Nanobody substitutions against a bacterial putative collagen-binding domain-containing protein

Target, possibly one domain of the protein: MRNNLGYTVSYANKMDLAKMTPKGGLSSTGYCLAQTPSVGAEYLVYAPNGGSFTVNLSATTRVLNVEWFDPSSGSTTSGGSVSGGSTQTFTPPFSGDAVLYLVDAAGHN

Starting nanobody: QVQLVESGGGLVRPGGSLRLSCAASGSILNNLLVGWYRQAPGKQRELVARILFSLFTYYADSVKGRFTISRDNAKNAVYLQMNSLKPEDTAVYYCNAEEFRHEGTEYWGQGTQVTVSS

Predicted structure:
């Protein structure tokens, strides 16, 4: 199903994976890493079955940039932005498994 | 309930290689965020490498290009290939696993000693 691909290593370099911890309860998928400082919150969500899912963004009120990663192709797609403060629904713009990356562009504290 | 058993440590000369193994039981790897930490004498434990969903890897700057983390789902095991070893890599290496679905639940192995010296 899932291969280790060189481009997935390059994509992950922009994330602060050292500071993120599993918070599976934040997403309906059960697969969520996050750090939620007041400025610089990040969320990484994996949807192994694809399709729409929810993410609880109540830990931040700031605007988060939305990026989609398609593991099957290595492609990234901008999803615009979303304000935090509530649980929100996300729909991948492609079929198959999906990765959602949400980040407060102001910083990663 | 989850148990982690490390192996593969030892004494090696500078420039040598070792492969550490972390065998997990009690849960499948897909339910776990698995990583390697190390602790040198007198220093704080530090994150060395992590592997997420067989998709993403993280490496500390001090080991990039020399260490490779990987996993084998069939054996329910995670590996750390350590090449071009240096004396400063000397430490006890620990496998760590965190559950995605039970936030705050983590497990540590017993540790395996790696010693790099002339």
């Amino acid at each position: 199903m899932r291969n280790n691909l060189g481009y997935t290593v390059s994509y992950a370099n922009k994330m602060d994976l050292a500071k993120m911890t599993p918070k599976g309860g934040l997403s309906s998928t059960g697969y969520c890493l996050a750090q939620t400082p007041s400025v610089g919150a990040e969320y990484l969500v994996y949807a192994p079955n694809g399709g729409s899912f929810t993410v609880n963004l109540s830990a931040t009120t700031r605007v988060l940039n939305v990026e989609w990663f398609d593991p099957s192709s290595g492609s990234t797609t901008s999803g615009g932005s979303v304000s935090g403060g509530s649980t929100q629904t996300f729909t991948p713009p492609f079929s198959g498994d999906a990765v959602l990356y949400l980040v407060d562009a102001a910083g990663h504290n | 309930q989850v148990q982690l058993v490390e192996s593969g440590g030892g004494l090696v000369r500078p420039g040598g290689s070792l492969r550490l193994s972390c065998a997990a039981s009690g849960s499948i790897l897909n339910n776990l965020l698995v990583g390697w930490y190390r602790q040198a004498p007198g220093k704080q434990r530090e994150l060395v490498a992590r592997i997420l969903f067989s998709l993403f890897t993280y490496y500390a700057d001090s080991v990039k290009g020399r260490f490779t983390i990987s996993r084998d789902n069939a054996k329910n095991a995670v590996y750390l290939q350590m090449n071009s070893l240096k004396p400063e890599d000397t430490a006890v290496y620990y496998c760590n696993a965190e559950e995605f679905r039970h936030e705050g639940t983590e497990y540590w192995g017993q540790g395996t000693q790696v010693t790099v010296s002339s």

The site spans helix, strand and loop residues. The binder's CDR2 lies against target Tyr11, Leu17, Leu44, Tyr46 and Phe69, while CDR3 meets target Pro22 to Gly24 and Tyr31. Structures and changes in binding are all computed predictions, not measurements.

Numbering is sequential along each chain and follows no antibody scheme. All substitutions are in the binder, and each mutant is made from and compared with the parent, the best design so far.

1. Asn31 to Gln and Phe100 to Pro. Asn31 has no stable contact; Phe100 rests on target Pro22, Tyr31 and Leu33, with a backbone hydrogen bond to Gly24. Predicted affinity decreases sharply. Gln31 grazes target Tyr31, and Pro100 keeps the bond but loses target Pro22 and Leu33, suggesting that proline covers too little surface.

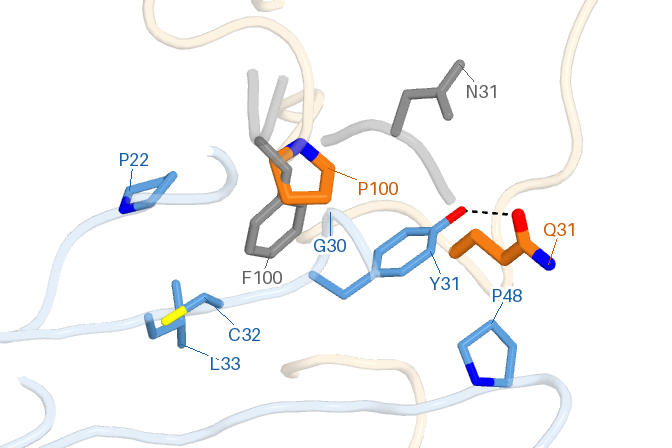
Phe100 to Pro and Asn31 to Gln near target Pro22 and Tyr31, with old side chains gray, new ones orange and target residues blue. These views use one predicted model apiece and draw its polar contacts as dashes; the text follows the consensus of the predictions, so the two can differ.

2. Arg50 to Tyr and Thr57 to Phe. Arg50 hydrogen-bonds to the target backbone at Leu17 and Met20; Thr57 skims target Val9 and Ala12. Predicted affinity is essentially unchanged, and the parent stays. Tyr50 retains the Leu17 bond and Phe57 reaches target Leu5, perhaps offsetting contacts lost elsewhere.

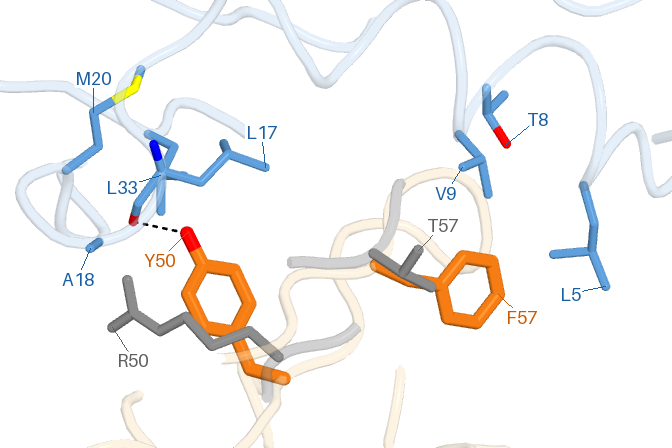
Arg50 to Tyr and Thr57 to Phe beside target Leu5, Leu17 and Met20.

3. Asn30 to Glu and Arg50 to Lys. Asn30 brushes target Tyr31, and Arg50 bridges target Leu17 and Met20. The mutant is predicted to bind about as tightly and is not kept. Glu30 finds no lasting partner and Lys50 bonds only to Leu17, so the Met20 bond appears dispensable.

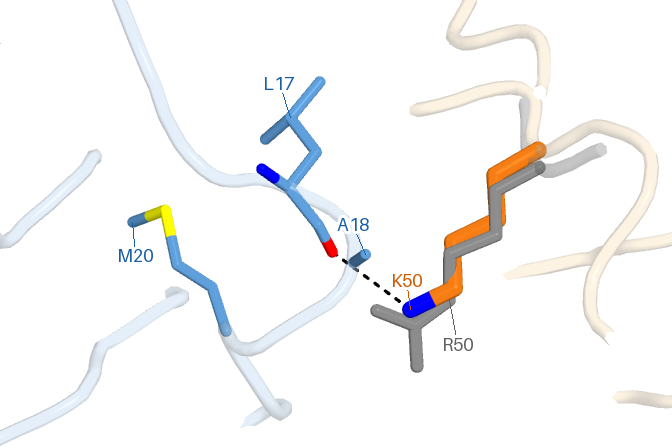
Arg50 to Lys beside target Leu17, Ala18 and Met20.

4. Leu33 to Lys and Leu55 to Tyr. Binder Leu33 touches target Pro22 and Leu33; Leu55 touches target Arg2, Tyr46 and Pro71. The pair is expected to hurt greatly. The mutant cannot be placed reliably, so contacts offer no explanation, though a charge against nonpolar surface could be costly.

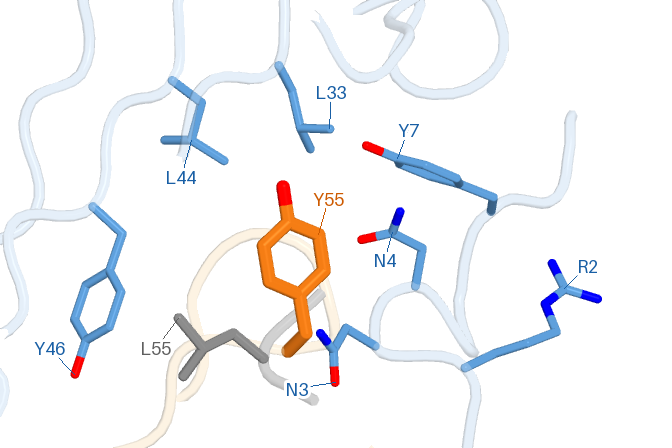
Leu55 to Tyr near target Arg2, Tyr7 and Tyr46.

5. Glu99 to Ala and Phe100 to Tyr. Glu99 grazes target Pro22, which Phe100 covers along with Tyr31 and Leu33. Predicted binding hardly moves, leaving the parent in place. Both new residues preserve these contacts, probably because tyrosine keeps the ring and position 99 is peripheral.

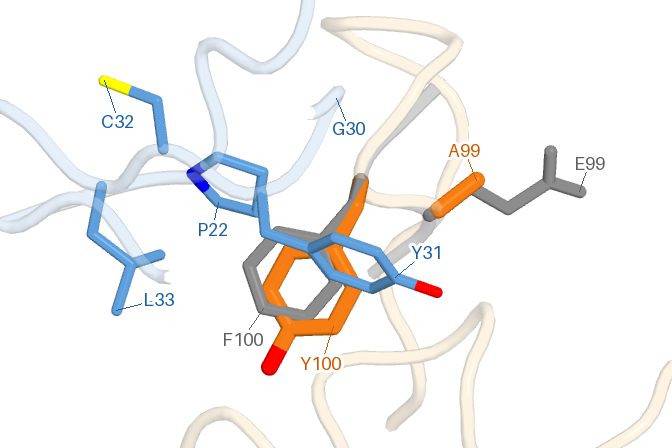
Phe100 to Tyr and Glu99 to Ala near target Pro22, Tyr31 and Leu33.

6. Ser54 to Gly and Arg101 to Lys. Ser54 lightly touches target Arg2, Asn3 and Asn4; Arg101 bonds to the backbone of target Thr29. Predicted affinity increases, and this mutant becomes the parent. Gly54 skims target Arg2, Leu5 and Gly6, Lys101 has no persistent contact, and Phe100 gains target Cys32. Glycine may ease the CDR2 turn, but neither substitution is tested alone.

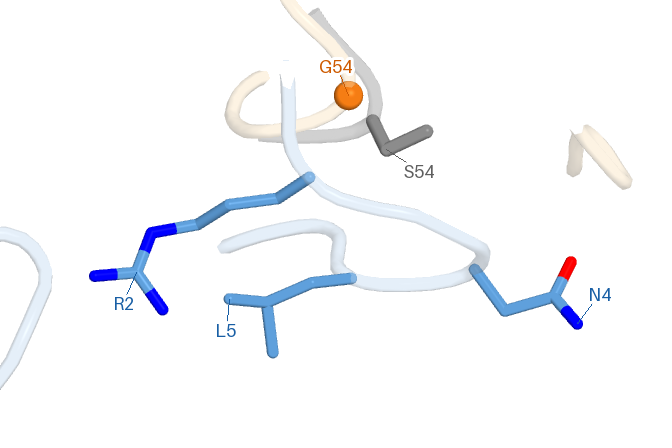
Ser54 to Gly beside target Arg2, Asn4 and Leu5.

7. Leu55 to Ser and Phe100 to Leu. Besides their packing, Leu55 and Phe100 form backbone hydrogen bonds with target Tyr7 and Gly24, respectively. This mutant is predicted to bind more weakly. The binder shifts and both bonds disappear, with Ser55 now against target Phe69 and Leu100 off target Cys32. The smaller side chains may seat the loops less securely.

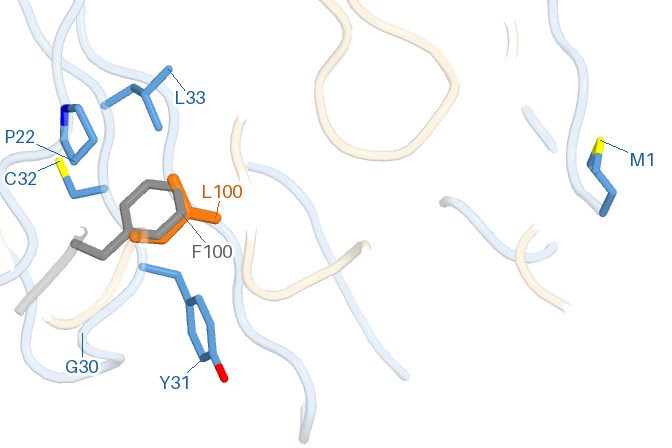
Phe100 to Leu near target Pro22, Tyr31 and Cys32.

8. Leu55 to Tyr and Thr57 to Asp. Leu55 sits among target Arg2, Tyr46 and Pro71; Thr57 brushes target Ala12 and Leu17. Predicted affinity decreases. Tyr55 hydrogen-bonds to target Asp97 but loses Arg2 and the Tyr7 bond, while Asp57 only grazes Ala12. Binder Phe56 leaves target Leu44, possibly displaced by its bulkier neighbor.

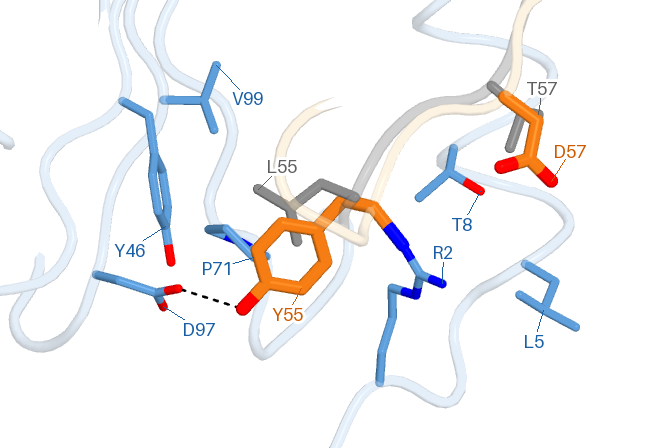
Leu55 to Tyr and Thr57 to Asp near target Tyr46, Pro71 and Asp97.

9. Leu55 to Met and Phe56 to His. Leu55 meets target Arg2, Tyr46 and Pro71, while Phe56 nestles among target Tyr11, Leu44, Phe69 and Val99. Much weaker binding is predicted. The binder moves, Met55 has no stable contact, and His56 only skims target Leu17 and Phe69. Histidine is probably too polar for this hydrophobic pocket.

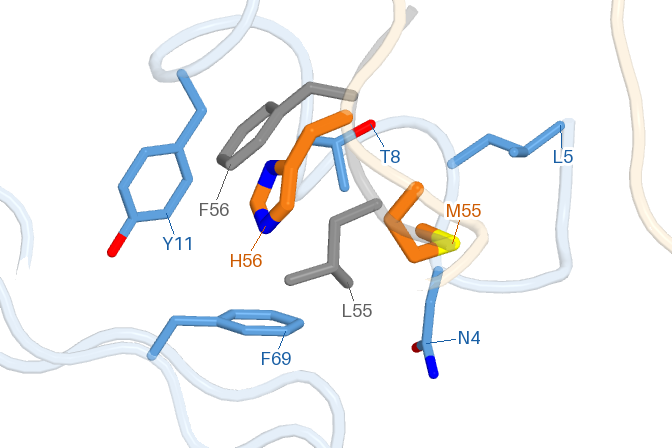
Leu55 to Met and Phe56 to His near target Tyr11 and Phe69, with the old binder overlaid on the new pose.

10. Phe56 to Gln and Tyr59 to Arg. Phe56 occupies that pocket; Tyr59 has no regular partner. Predicted affinity falls steeply. Neither new residue holds a contact, and the binder shifts. Losing the nonpolar ring at 56 is the likelier cause.

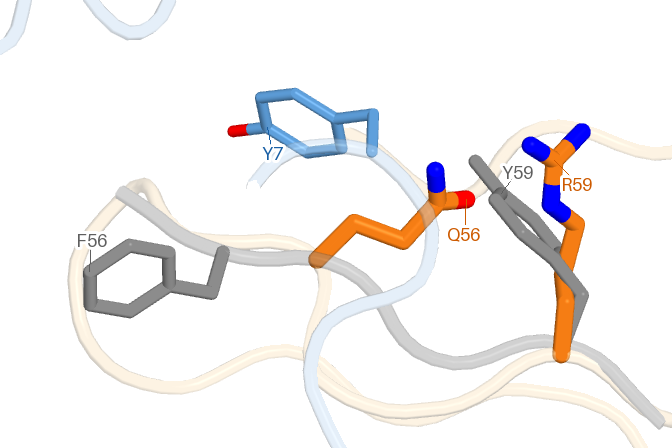
Phe56 to Gln and Tyr59 to Arg with target Tyr7, the old binder overlaid on the new pose.

11. Leu55 to Tyr and Tyr58 to Asn. Leu55 contacts target Arg2, Tyr46 and Pro71; Tyr58 covers target Leu17 and Ala18. The substitutions are expected to hurt. Asn58 loses Ala18, and again Tyr55 bonds to target Asp97 while Phe56 loses target Leu44. The new bond apparently cannot repay the lost packing.

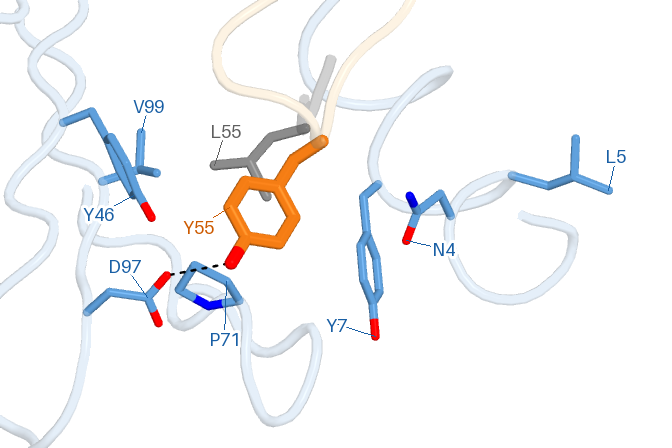
Leu55 to Tyr beside target Tyr46, Pro71 and Asp97.

12. Leu52 to Ile and Leu55 to Ile. Leu52 lies on target Leu17 and Leu33, and Leu55 on target Arg2, Tyr46 and Pro71. The mutant is predicted to bind more tightly, and both substitutions carry forward. Ile52 keeps the same partners, while Ile55 adds target Leu5 and a backbone bond to Gly6. Branching nearer the backbone may improve the fit at either position.

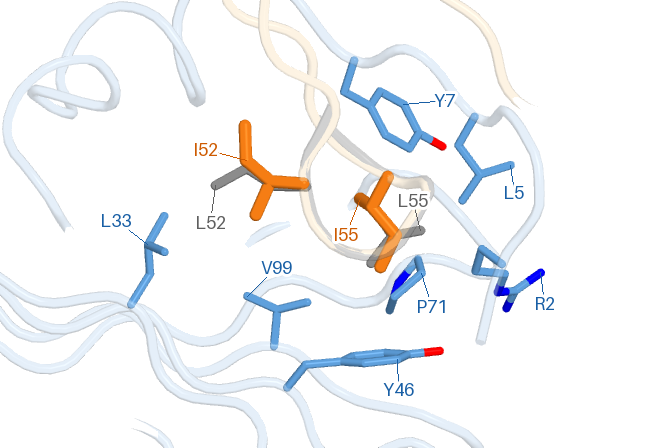
Leu55 to Ile and Leu52 to Ile near target Leu5, Leu33 and Tyr46.

13. Phe53 to Leu and Tyr58 to Asp. Phe53 spans target Met1, Tyr31, Leu44 and Tyr46; Tyr58 covers target Leu17 and Ala18. A large decrease in affinity is predicted. Leu53 loses target Met1 and Tyr31, Asp58 loses target Ala18, and Arg50 releases target Met20. Both rings plausibly cover surface that shorter side chains cannot reach.

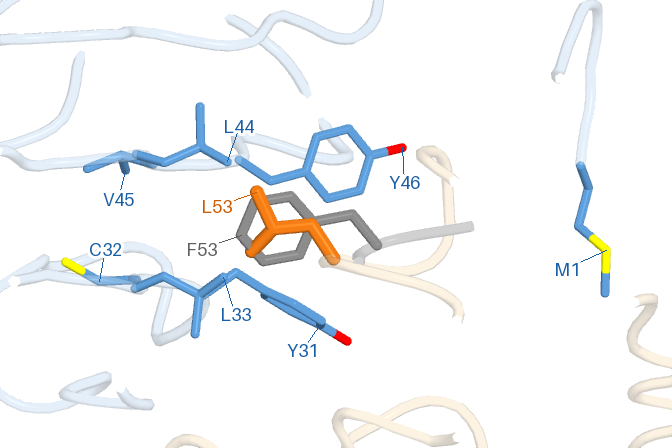
Phe53 to Leu among target Met1, Tyr31, Leu44 and Tyr46.

14. Asn30 to Asp and Phe100 to Tyr. Asn30 touches target Met1; Phe100 rests on target Pro22, Tyr31 and Cys32. The pair is expected to help, giving a new parent. Asp30 keeps Met1, and Tyr100 lies on target Tyr31 and Leu33, still bonded to Gly24. Phe56 gains target Met15, and Lys101 gains target Gly30 and Tyr31. This wider packing may explain the gain, though mutant 5 suggests that any benefit of Tyr100 depends on context.

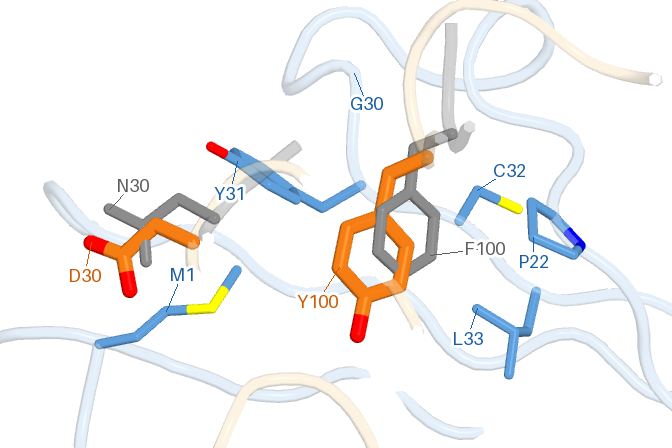
Phe100 to Tyr and Asn30 to Asp near target Met1, Tyr31 and Leu33.

15. Asp30 to Asn and Phe56 to Ser. Asp30 touches target Met1, and the pocket around Phe56 now includes target Thr8 and Met15. Binding is predicted to be far weaker. Asn30 merely brushes target Tyr31, and Ser56 makes no lasting contact, presumably leaving the pocket unfilled.

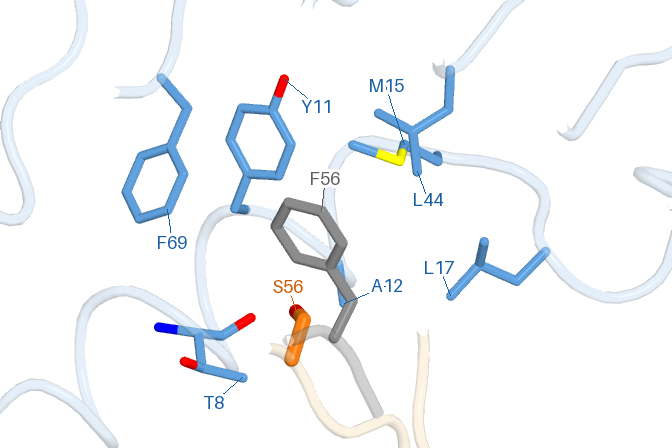
Phe56 to Ser among target Tyr11, Met15, Leu44 and Phe69.

16. Tyr100 to Phe and Glu103 to Phe. Tyr100 lies on target Tyr31 and Leu33; Glu103 forms a salt bridge with target Lys23. Predicted affinity decreases. Phe100 regains target Pro22, but Phe103 has no steady partner and binder Lys101 loses its packing. The missing charge pair probably contributes.

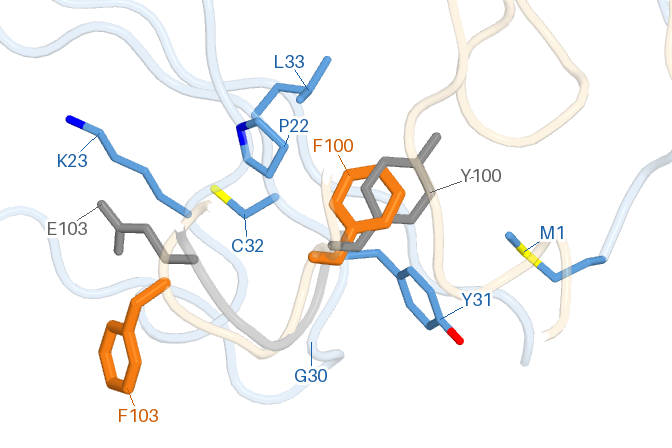
Tyr100 to Phe and Glu103 to Phe near target Pro22, Lys23 and Tyr31.

17. Ile52 to Leu and Tyr100 to Phe. Ile52 contacts target Leu17 and Leu33, and Tyr100 target Tyr31 and Leu33. The double reversion is predicted to bind more weakly. Those contacts survive, but binder Phe56, Arg71 and Lys101 lose target Met15, Arg2 and Gly30, respectively, suggesting an indirect effect on fit.

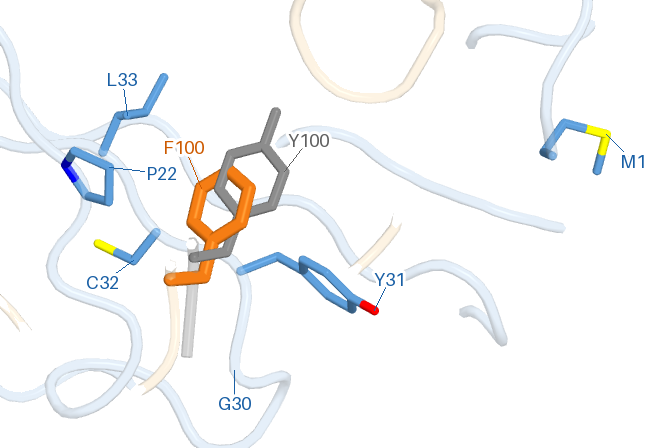
Tyr100 to Phe near target Gly30, Tyr31 and Leu33.

Mutant 14 is the best design and is predicted to bind much more tightly than the starting nanobody. It carries Asn30 to Asp, Leu52 to Ile, Ser54 to Gly, Leu55 to Ile, Phe100 to Tyr and Arg101 to Lys.

Final nanobody: QVQLVESGGGLVRPGGSLRLSCAASGSILDNLLVGWYRQAPGKQRELVARIIFGIFTYYADSVKGRFTISRDNAKNAVYLQMNSLKPEDTAVYYCNAEEYKHEGTEYWGQGTQVTVSS

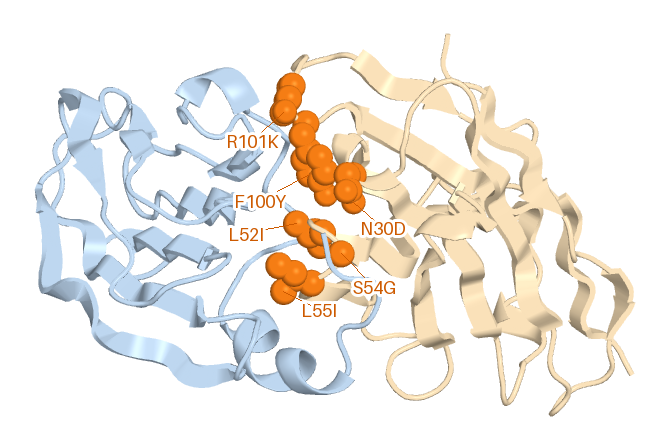
The final complex, with the target pale blue, the binder pale orange and side chains that differ from the start as orange spheres.

Against this target, the predictions favor a hydrophobic CDR2, although paired substitutions leave individual contributions uncertain. Binder Phe56 fills the pocket formed by target Tyr11, Met15, Leu44, Phe69 and Val99. It is supported by aromatic rings at binder positions 53 and 58, isoleucines at 52 and 55, and glycine at 54. In CDR3, they favor a ring at 100, tyrosine in the final setting, with its backbone bonded to target Gly24, and glutamate at 103 facing target Lys23. Binder position 50 tolerates several hydrogen-bond donors to the backbone of target Leu17.

In the binder, the predictions argue against small or polar residues at 56, against tyrosine, serine or methionine at 55, and against removing the rings at 53, 58 or 100. More tentatively, they also disfavor lysine at 33.